# Exploring a minibinder's interface with a Vibrio DUF2170 protein

The target is a DUF2170 family protein from Vibrio, possibly just one domain of it. Its binding site spans strands carrying Phe31, Lys53, Met54 and Phe55, a nearby Glu59, and a helical face running from Phe116 to Glu131.

Target sequence: MNWTTQSLAEALEKTGNYKAVVTDETALSVFSKEQEMPLVVVIKGDFMSVEAKMFDEKEIVNSANINELLLKATDFLQLSAFTIREVEGTKTYFIVGQLSSSTIIENVKLEIETMFDNLMDAVDLVLKQNEIDSKE

Our 84-residue minibinder meets this site with its second and fourth helices and a long loop.

Starting binder: MEELLELLKEARENGEGLLIIYKKLLDFYKRMVSEGEDTSEFEEIVKKEAKSGLNYDGPYEDVYSSDPVSFAARWLLYSAKRMQ

The two are predicted to dock like this:
Amino acid sequence: MNWTTQSLAEALEKTGNYKAVVTDETALSVFSKEQEMPLVVVIKGDFMSVEAKMFDEKEIVNSANINELLLKATDFLQLSAFTIREVEGTKTYFIVGQLSSSTIIENVKLEIETMFDNLMDAVDLVLKQNEIDSKE
Amino acid sequence: MEELLELLKEARENGEGLLIIYKKLLDFYKRMVSEGEDTSEFEEIVKKEAKSGLNYDGPYEDVYSSDPVSFAARWLLYSAKRMQ
């Protein structure tokens, strides 16, 4: 049985740890009360994506170095990957987690919790790399 | 704490990005700790900023787009929880 945005929003709120608002047929806005962090969930057919916006290209010193860094980090930051999307003409970095839309709620919770830990690990790596790149 | 409030005001006025603001807050906090200063007022200000830009009933993107300072403050608070 596949989640819909409505059924997932209701299930997340039932856990007591999330506020969830359906924003359109394929998306819901989610706030984790324990982590105090917002995110978006996208559901399209059999696929679910848990996503958070990170920063845009204007904030990085050397995009080649940052792109390589994040690509390598995907290998050890479990359950998360990094992607670049163009948002209004600006390359913007996102952290994403991919799930089946028929997964159980506990896996959605794990994905969300893990994604924010990976986000902060990734941000720390990016800040360090920017410092190195600024000196060159 | 006037220095911190000025930093946040300038970040908003200059339209600074989330990553830059987070770094400034982190550096400010680290400096206070290294100098043995009481961080309780800093933490209160950051908590207030983390909550000020949220629309708990609205779309995530509206909040994210409208106040990078609030998001940077939230990143700092989460980072601090992880270190404990």

All structures and outcomes here are a model's predictions, plausible but untested by experiment. Each mutant edits the binder and is compared with the incumbent, the best design so far.

## 1. Leu19Val + Arg74Lys

What happens when two side chains on the binder's helices get smaller?

Result: The predicted effect is negative. Val19 keeps leucine's contacts with target Phe55, Glu59 and Leu127, but Lys74 loses arginine's hydrogen bond to the backbone of target Glu36. Either edit could be responsible.

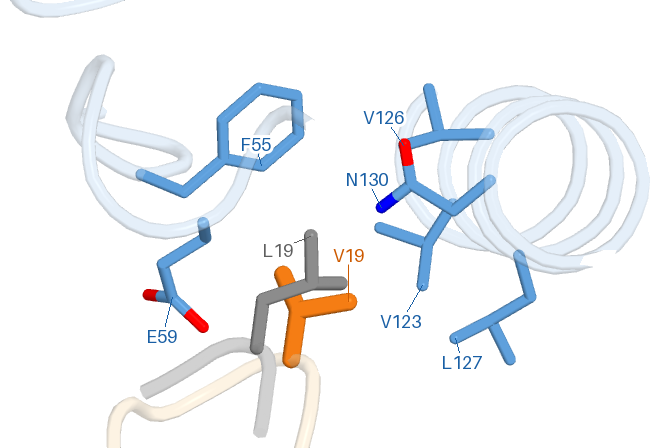
Leu19Val near target Phe55, Glu59 and Leu127, with the old side chain gray, the new one orange and target residues blue. Only one of the repeated predictions is pictured each time, with dashes for its possible hydrogen bonds; a bond that most other predictions lack is treated as absent in the text.

## 2. Tyr22Glu

Can an acid stand in for this helix 2 tyrosine?

Result: The edit is predicted to be very harmful. Tyr22 rests against target Met120, Val123 and Leu127, and with glutamate the model cannot place the binder reliably. A charge is probably a poor substitute for a ring on this greasy patch.

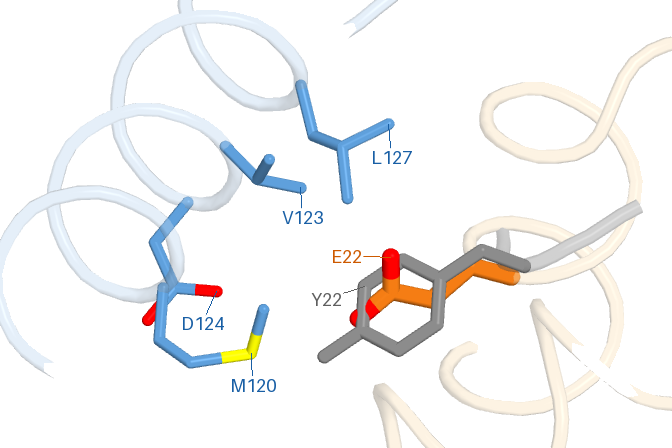
Tyr22Glu with target Met120, Val123, Asp124 and Leu127.

## 3. Leu19Phe + Arg82Tyr

How do aromatic rings fare at these two positions?

Result: Together they are predicted to be harmful. Phe19 reaches additional target residues, Val123 and Val126, but loses the backbone hydrogen bond to Glu59. Tyr82 only grazes target Asp117, giving up arginine's salt bridges to Asp117 and Asp121. Either loss might outweigh the added packing.

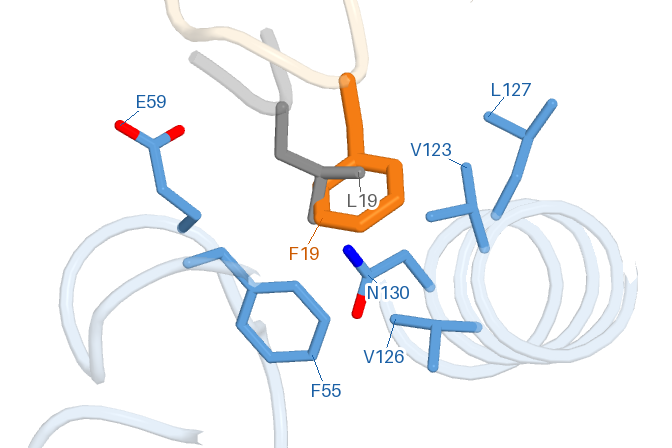
Leu19Phe with target Phe55, Glu59, Val123, Val126 and Leu127.

## 4. Leu18Lys + Arg82Asn

What if helix 2 gains a positive charge while helix 4 loses one?

Result: The predicted effect is negative. Lys18 adds packing on target Phe55 and a hydrogen bond to the backbone of target Met54. Short, neutral Asn82 makes no lasting contact. Losing arginine's salt bridges is a plausible cause, though this pair cannot isolate it.

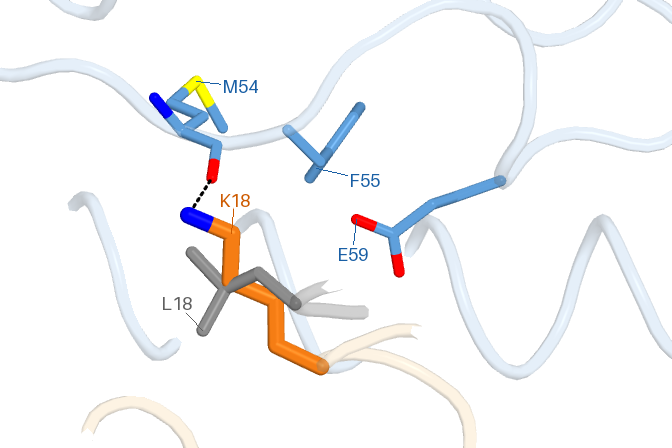
Leu18Lys beside target Met54, Phe55 and Glu59.

## 5. Leu19Tyr

Does tyrosine suit position 19?

Result: The model predicts a strongly harmful effect. The ring keeps target Phe55 but trades leucine's packing on Glu59 and Leu127 for Met54 and Val123. Binder Tyr22 also loses target Met120 and Val123, suggesting that the bulkier neighbor disturbs its seat.

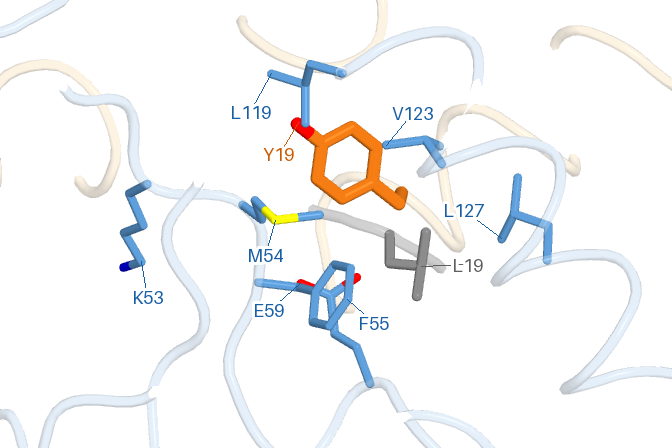
Leu19Tyr among target Met54, Phe55, Glu59, Val123 and Leu127.

## 6. Tyr56Lys + Tyr64Asp

What comes of replacing two loop tyrosines with charged residues?

Result: The pair is predicted to be harmless, with no clear gain. Lys56 gives up tyrosine's packing on target Lys19 and Phe31. Asp64 replaces packing and a backbone hydrogen bond at target Lys53 with a salt bridge, which may compensate. The incumbent stays.

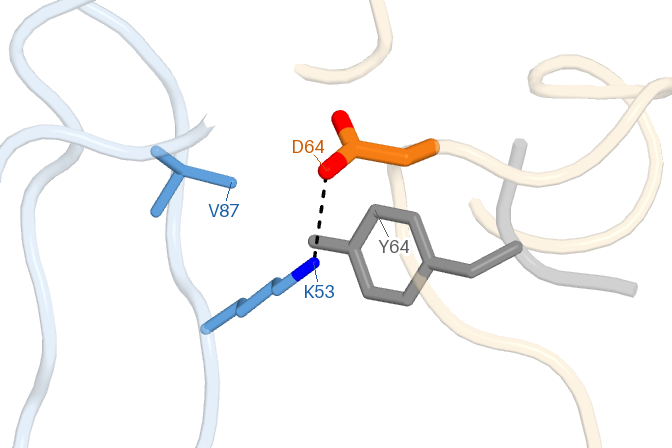
Tyr64Asp with target Lys53 and Val87, the old binder overlaid on the new pose.

## 7. Leu18Val + Phe28Leu

How does helix 2 respond to two smaller hydrophobic residues?

Result: The predicted effect is positive, and this mutant becomes the incumbent. Val18 keeps the backbone hydrogen bond to target Glu59 and adds packing on target Phe55. Position 28 has no stable target contact before or after, but could act through the binder's fold, so neither edit gets sole credit.

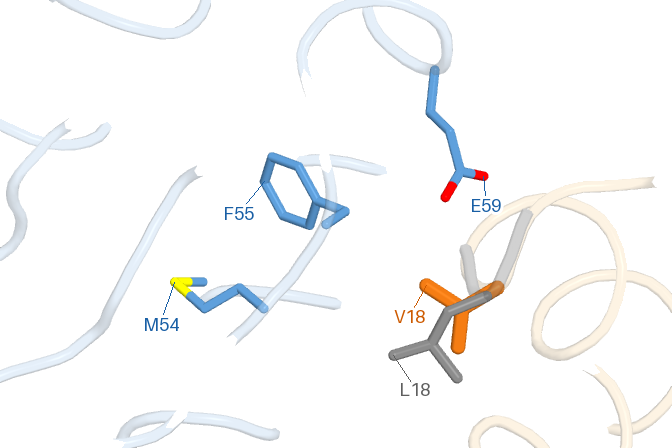
Leu18Val next to target Met54, Phe55 and Glu59.

## 8. Tyr78Gly

What does removing this helix 4 side chain do?

Result: It is predicted to be harmful. Tyr78 hydrogen-bonds to target Gln35 and Asp117 and lies against Met37, Phe116 and Met120. Glycine hardly reaches the target and may also loosen the helix. A new salt bridge from binder Lys81 to target Glu36 apparently cannot compensate.

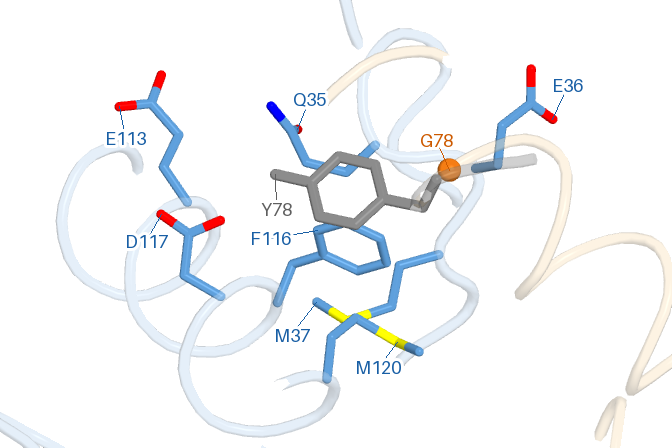
Tyr78Gly with target Gln35, Met37, Phe116, Asp117 and Met120.

## 9. Leu19Ile

Is leucine interchangeable with its isomer here?

Result: The predicted effect is negative. Ile19 touches the same target residues, Phe55, Glu59 and Leu127, so its own contacts do not explain the outcome. Elsewhere, binder Trp75 loses target Leu119 and binder Asp57 loses its salt bridge to target Lys19, perhaps reflecting a shifted fit.

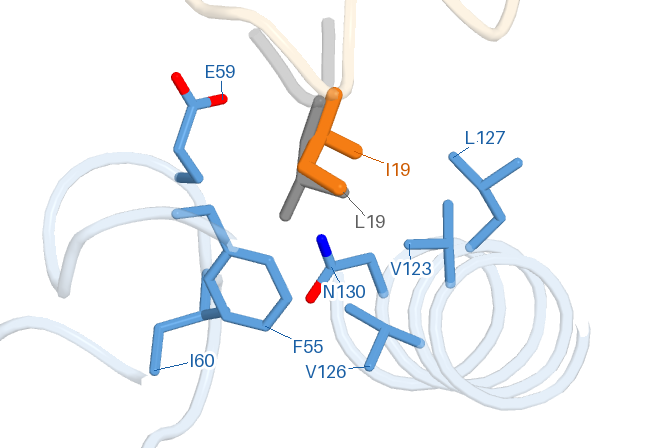
Leu19Ile with target Phe55, Glu59, Val123 and Leu127.

## 10. Leu54Ala

How much does this loop leucine matter?

Result: Trimming it is predicted to be harmless. Binder Leu54 sits against target Phe31, and alanine lets that contact go, suggesting it contributes little. With no clear gain, the incumbent keeps leucine.

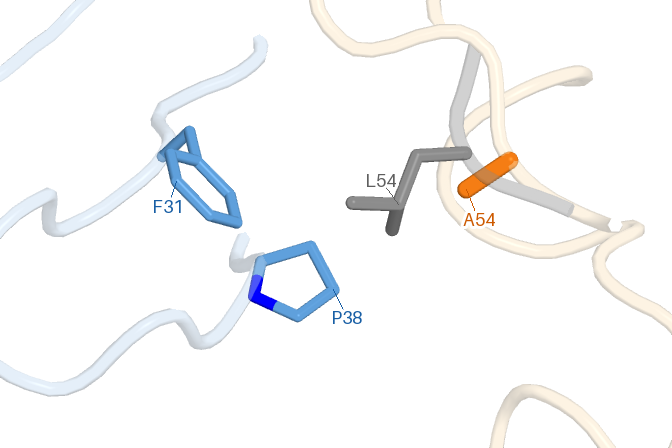
Leu54Ala near target Phe31 and Pro38.

## 11. Leu19Met

How does a flexible hydrophobic chain do at position 19?

Result: Methionine is predicted to be harmful. It retains leucine's contacts and adds target Val123 and Val126, yet binder Trp75 again loses target Leu119, and the salt bridge to target Lys19 goes too. Across the variants tried, leucine's particular shape seems to matter more than reach.

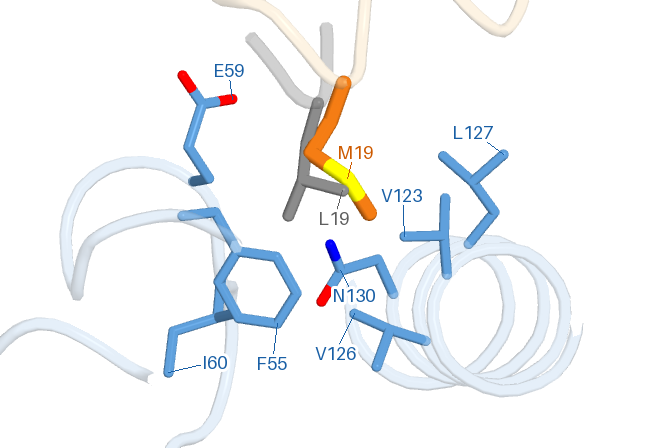
Leu19Met with target Phe55, Glu59, Val123, Val126 and Leu127.

## 12. Phe71Gln

What happens when an amide replaces this helix 4 ring?

Result: The edit is predicted to be helpful and joins the incumbent. Phe71 only brushes target Lys53 and Met54, whereas Gln71 hydrogen-bonds to the Met54 backbone. Swapping an underused ring for a polar partner to the strand probably explains the gain, despite binder Asp57 losing its salt bridge to target Lys19.

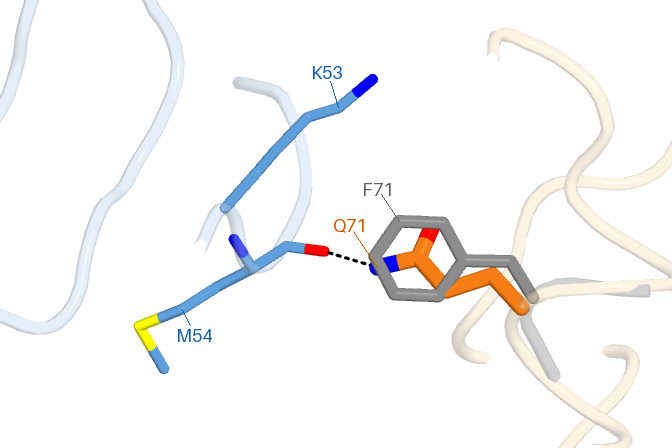
Phe71Gln beside target Lys53 and Met54.

## 13. Ser34Ala + Ser79Arg

What follows from exchanging two helical serines for alanine and arginine?

Result: The predicted effect is negative. Binder position 34 has no persistent target contact either way. Ser79 skims target Met120, while Arg79 forms a salt bridge with target Asp124. However, binder Arg82 loses its packing and backbone hydrogen bond at target Asp117, along with its salt bridge to Asp121.

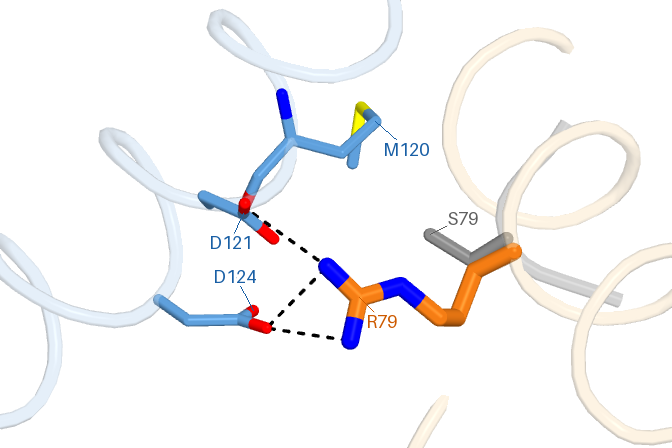
Ser79Arg with target Met120, Asp121 and Asp124.

## 14. Ser65Pro + Ser79Arg

How does the same arginine behave alongside a loop proline?

Result: This pair is predicted to be harmful. Pro65, like serine, makes only glancing contact. Arg79 again pairs with target Asp124, and binder Arg82 again loses its packing and backbone hydrogen bond at target Asp117. The repetition suggests the arginines interfere, although Ser79Arg is never tested alone.

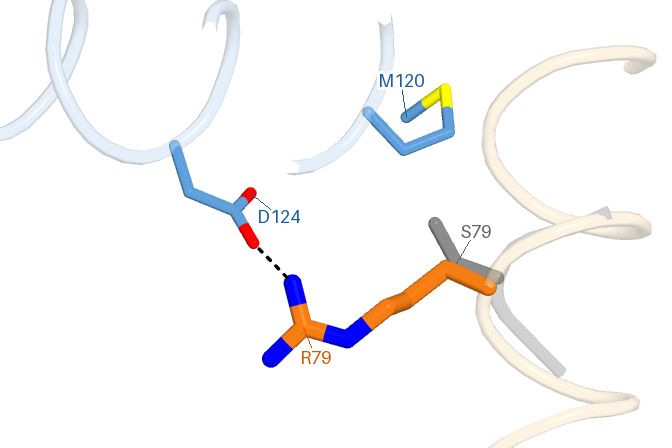
Ser79Arg with target Met120 and Asp124.

## 15. Ser66Lys

Does a positive charge at this loop position make a difference?

Result: It is predicted to be harmless but no better. Neither side chain holds a contact with the target, which probably explains the tolerance. Serine stays.

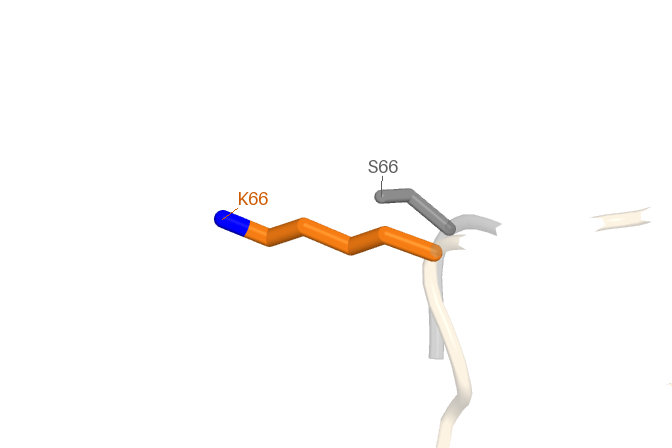
Ser66Lys, with no target residue near enough to draw.

## 16. Val18Phe + Val63Ala

What if one valine grows while another shrinks?

Result: The predicted effect is strongly negative. Phe18 adds target Met54 to valine's contacts, while Ala63 loses packing on target Leu39. Binder Gln71 also loses its hydrogen bond to the target Met54 backbone. The new ring may crowd that spot, but the two edits cannot be separated.

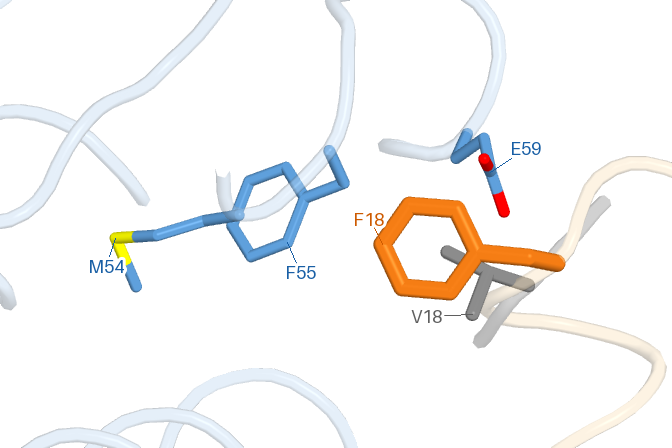
Val18Phe beside target Met54, Phe55 and Glu59.

## 17. Glu61Asp

What does shortening this loop acid do?

Result: The predicted effect is neutral. The charge is preserved and neither residue consistently touches the target. The incumbent stands.

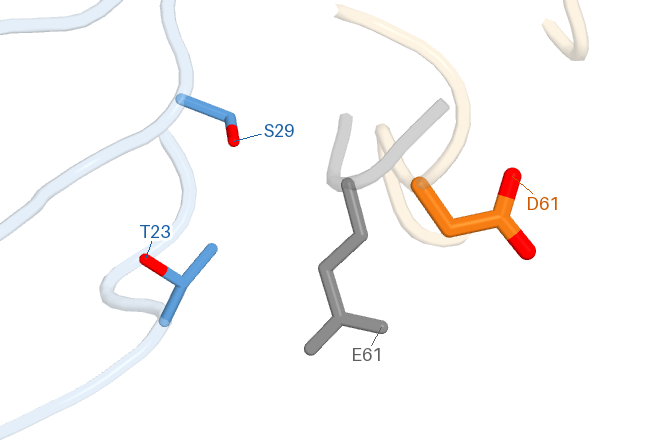
Glu61Asp near target Thr23 and Ser29.

## What this target wants from a binder

The best design is mutant 12, carrying Leu18Val + Phe28Leu + Phe71Gln. It is predicted to be far better than the start, with a confidently modelled interface.

Final binder: MEELLELLKEARENGEGVLIIYKKLLDLYKRMVSEGEDTSEFEEIVKKEAKSGLNYDGPYEDVYSSDPVSQAARWLLYSAKRMQ

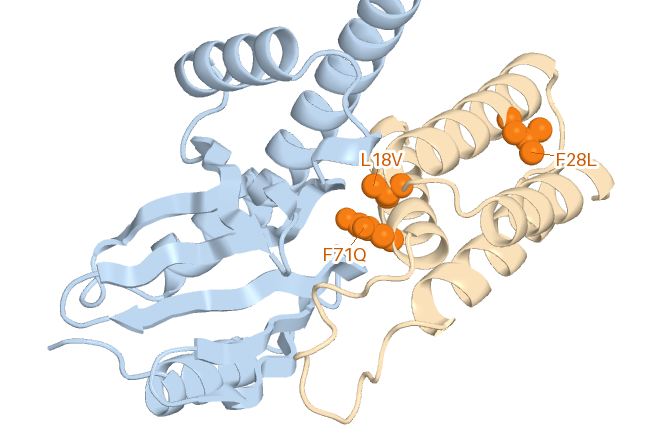
The final complex, with the target pale blue, the binder pale orange and side chains changed from the start as orange spheres.

On helix 2, the predictions favor leucine at 19 against target Phe55 and Leu127, and a tyrosine ring at 22 over target Met120, Val123 and Leu127. Compact Val18, introduced together with Leu28, packs on target Phe55, and the backbones of binder residues 18 and 19 hydrogen-bond to target Glu59.

On helix 4, they favor glutamine at 71 for the target Met54 backbone, tyrosine at 78 for both packing and hydrogen bonds, and probably arginine at 82 for target Asp117 and Asp121. Binder Trp75 covers a hydrophobic patch including target Met37, Met54 and Leu119, though it is never varied.

The binder's loop looks more forgiving, tolerating edits at 54, 61 and 66, and at 56 and 64 together. The predictions argue against replacing binder Leu19, putting an acid at 22 or stripping Tyr78. Less certainly, they disfavor arginine at 79 and the pairing of a bulky 18 with a trimmed 63. On this target, a new contact can cost more than it adds when it disturbs existing ones.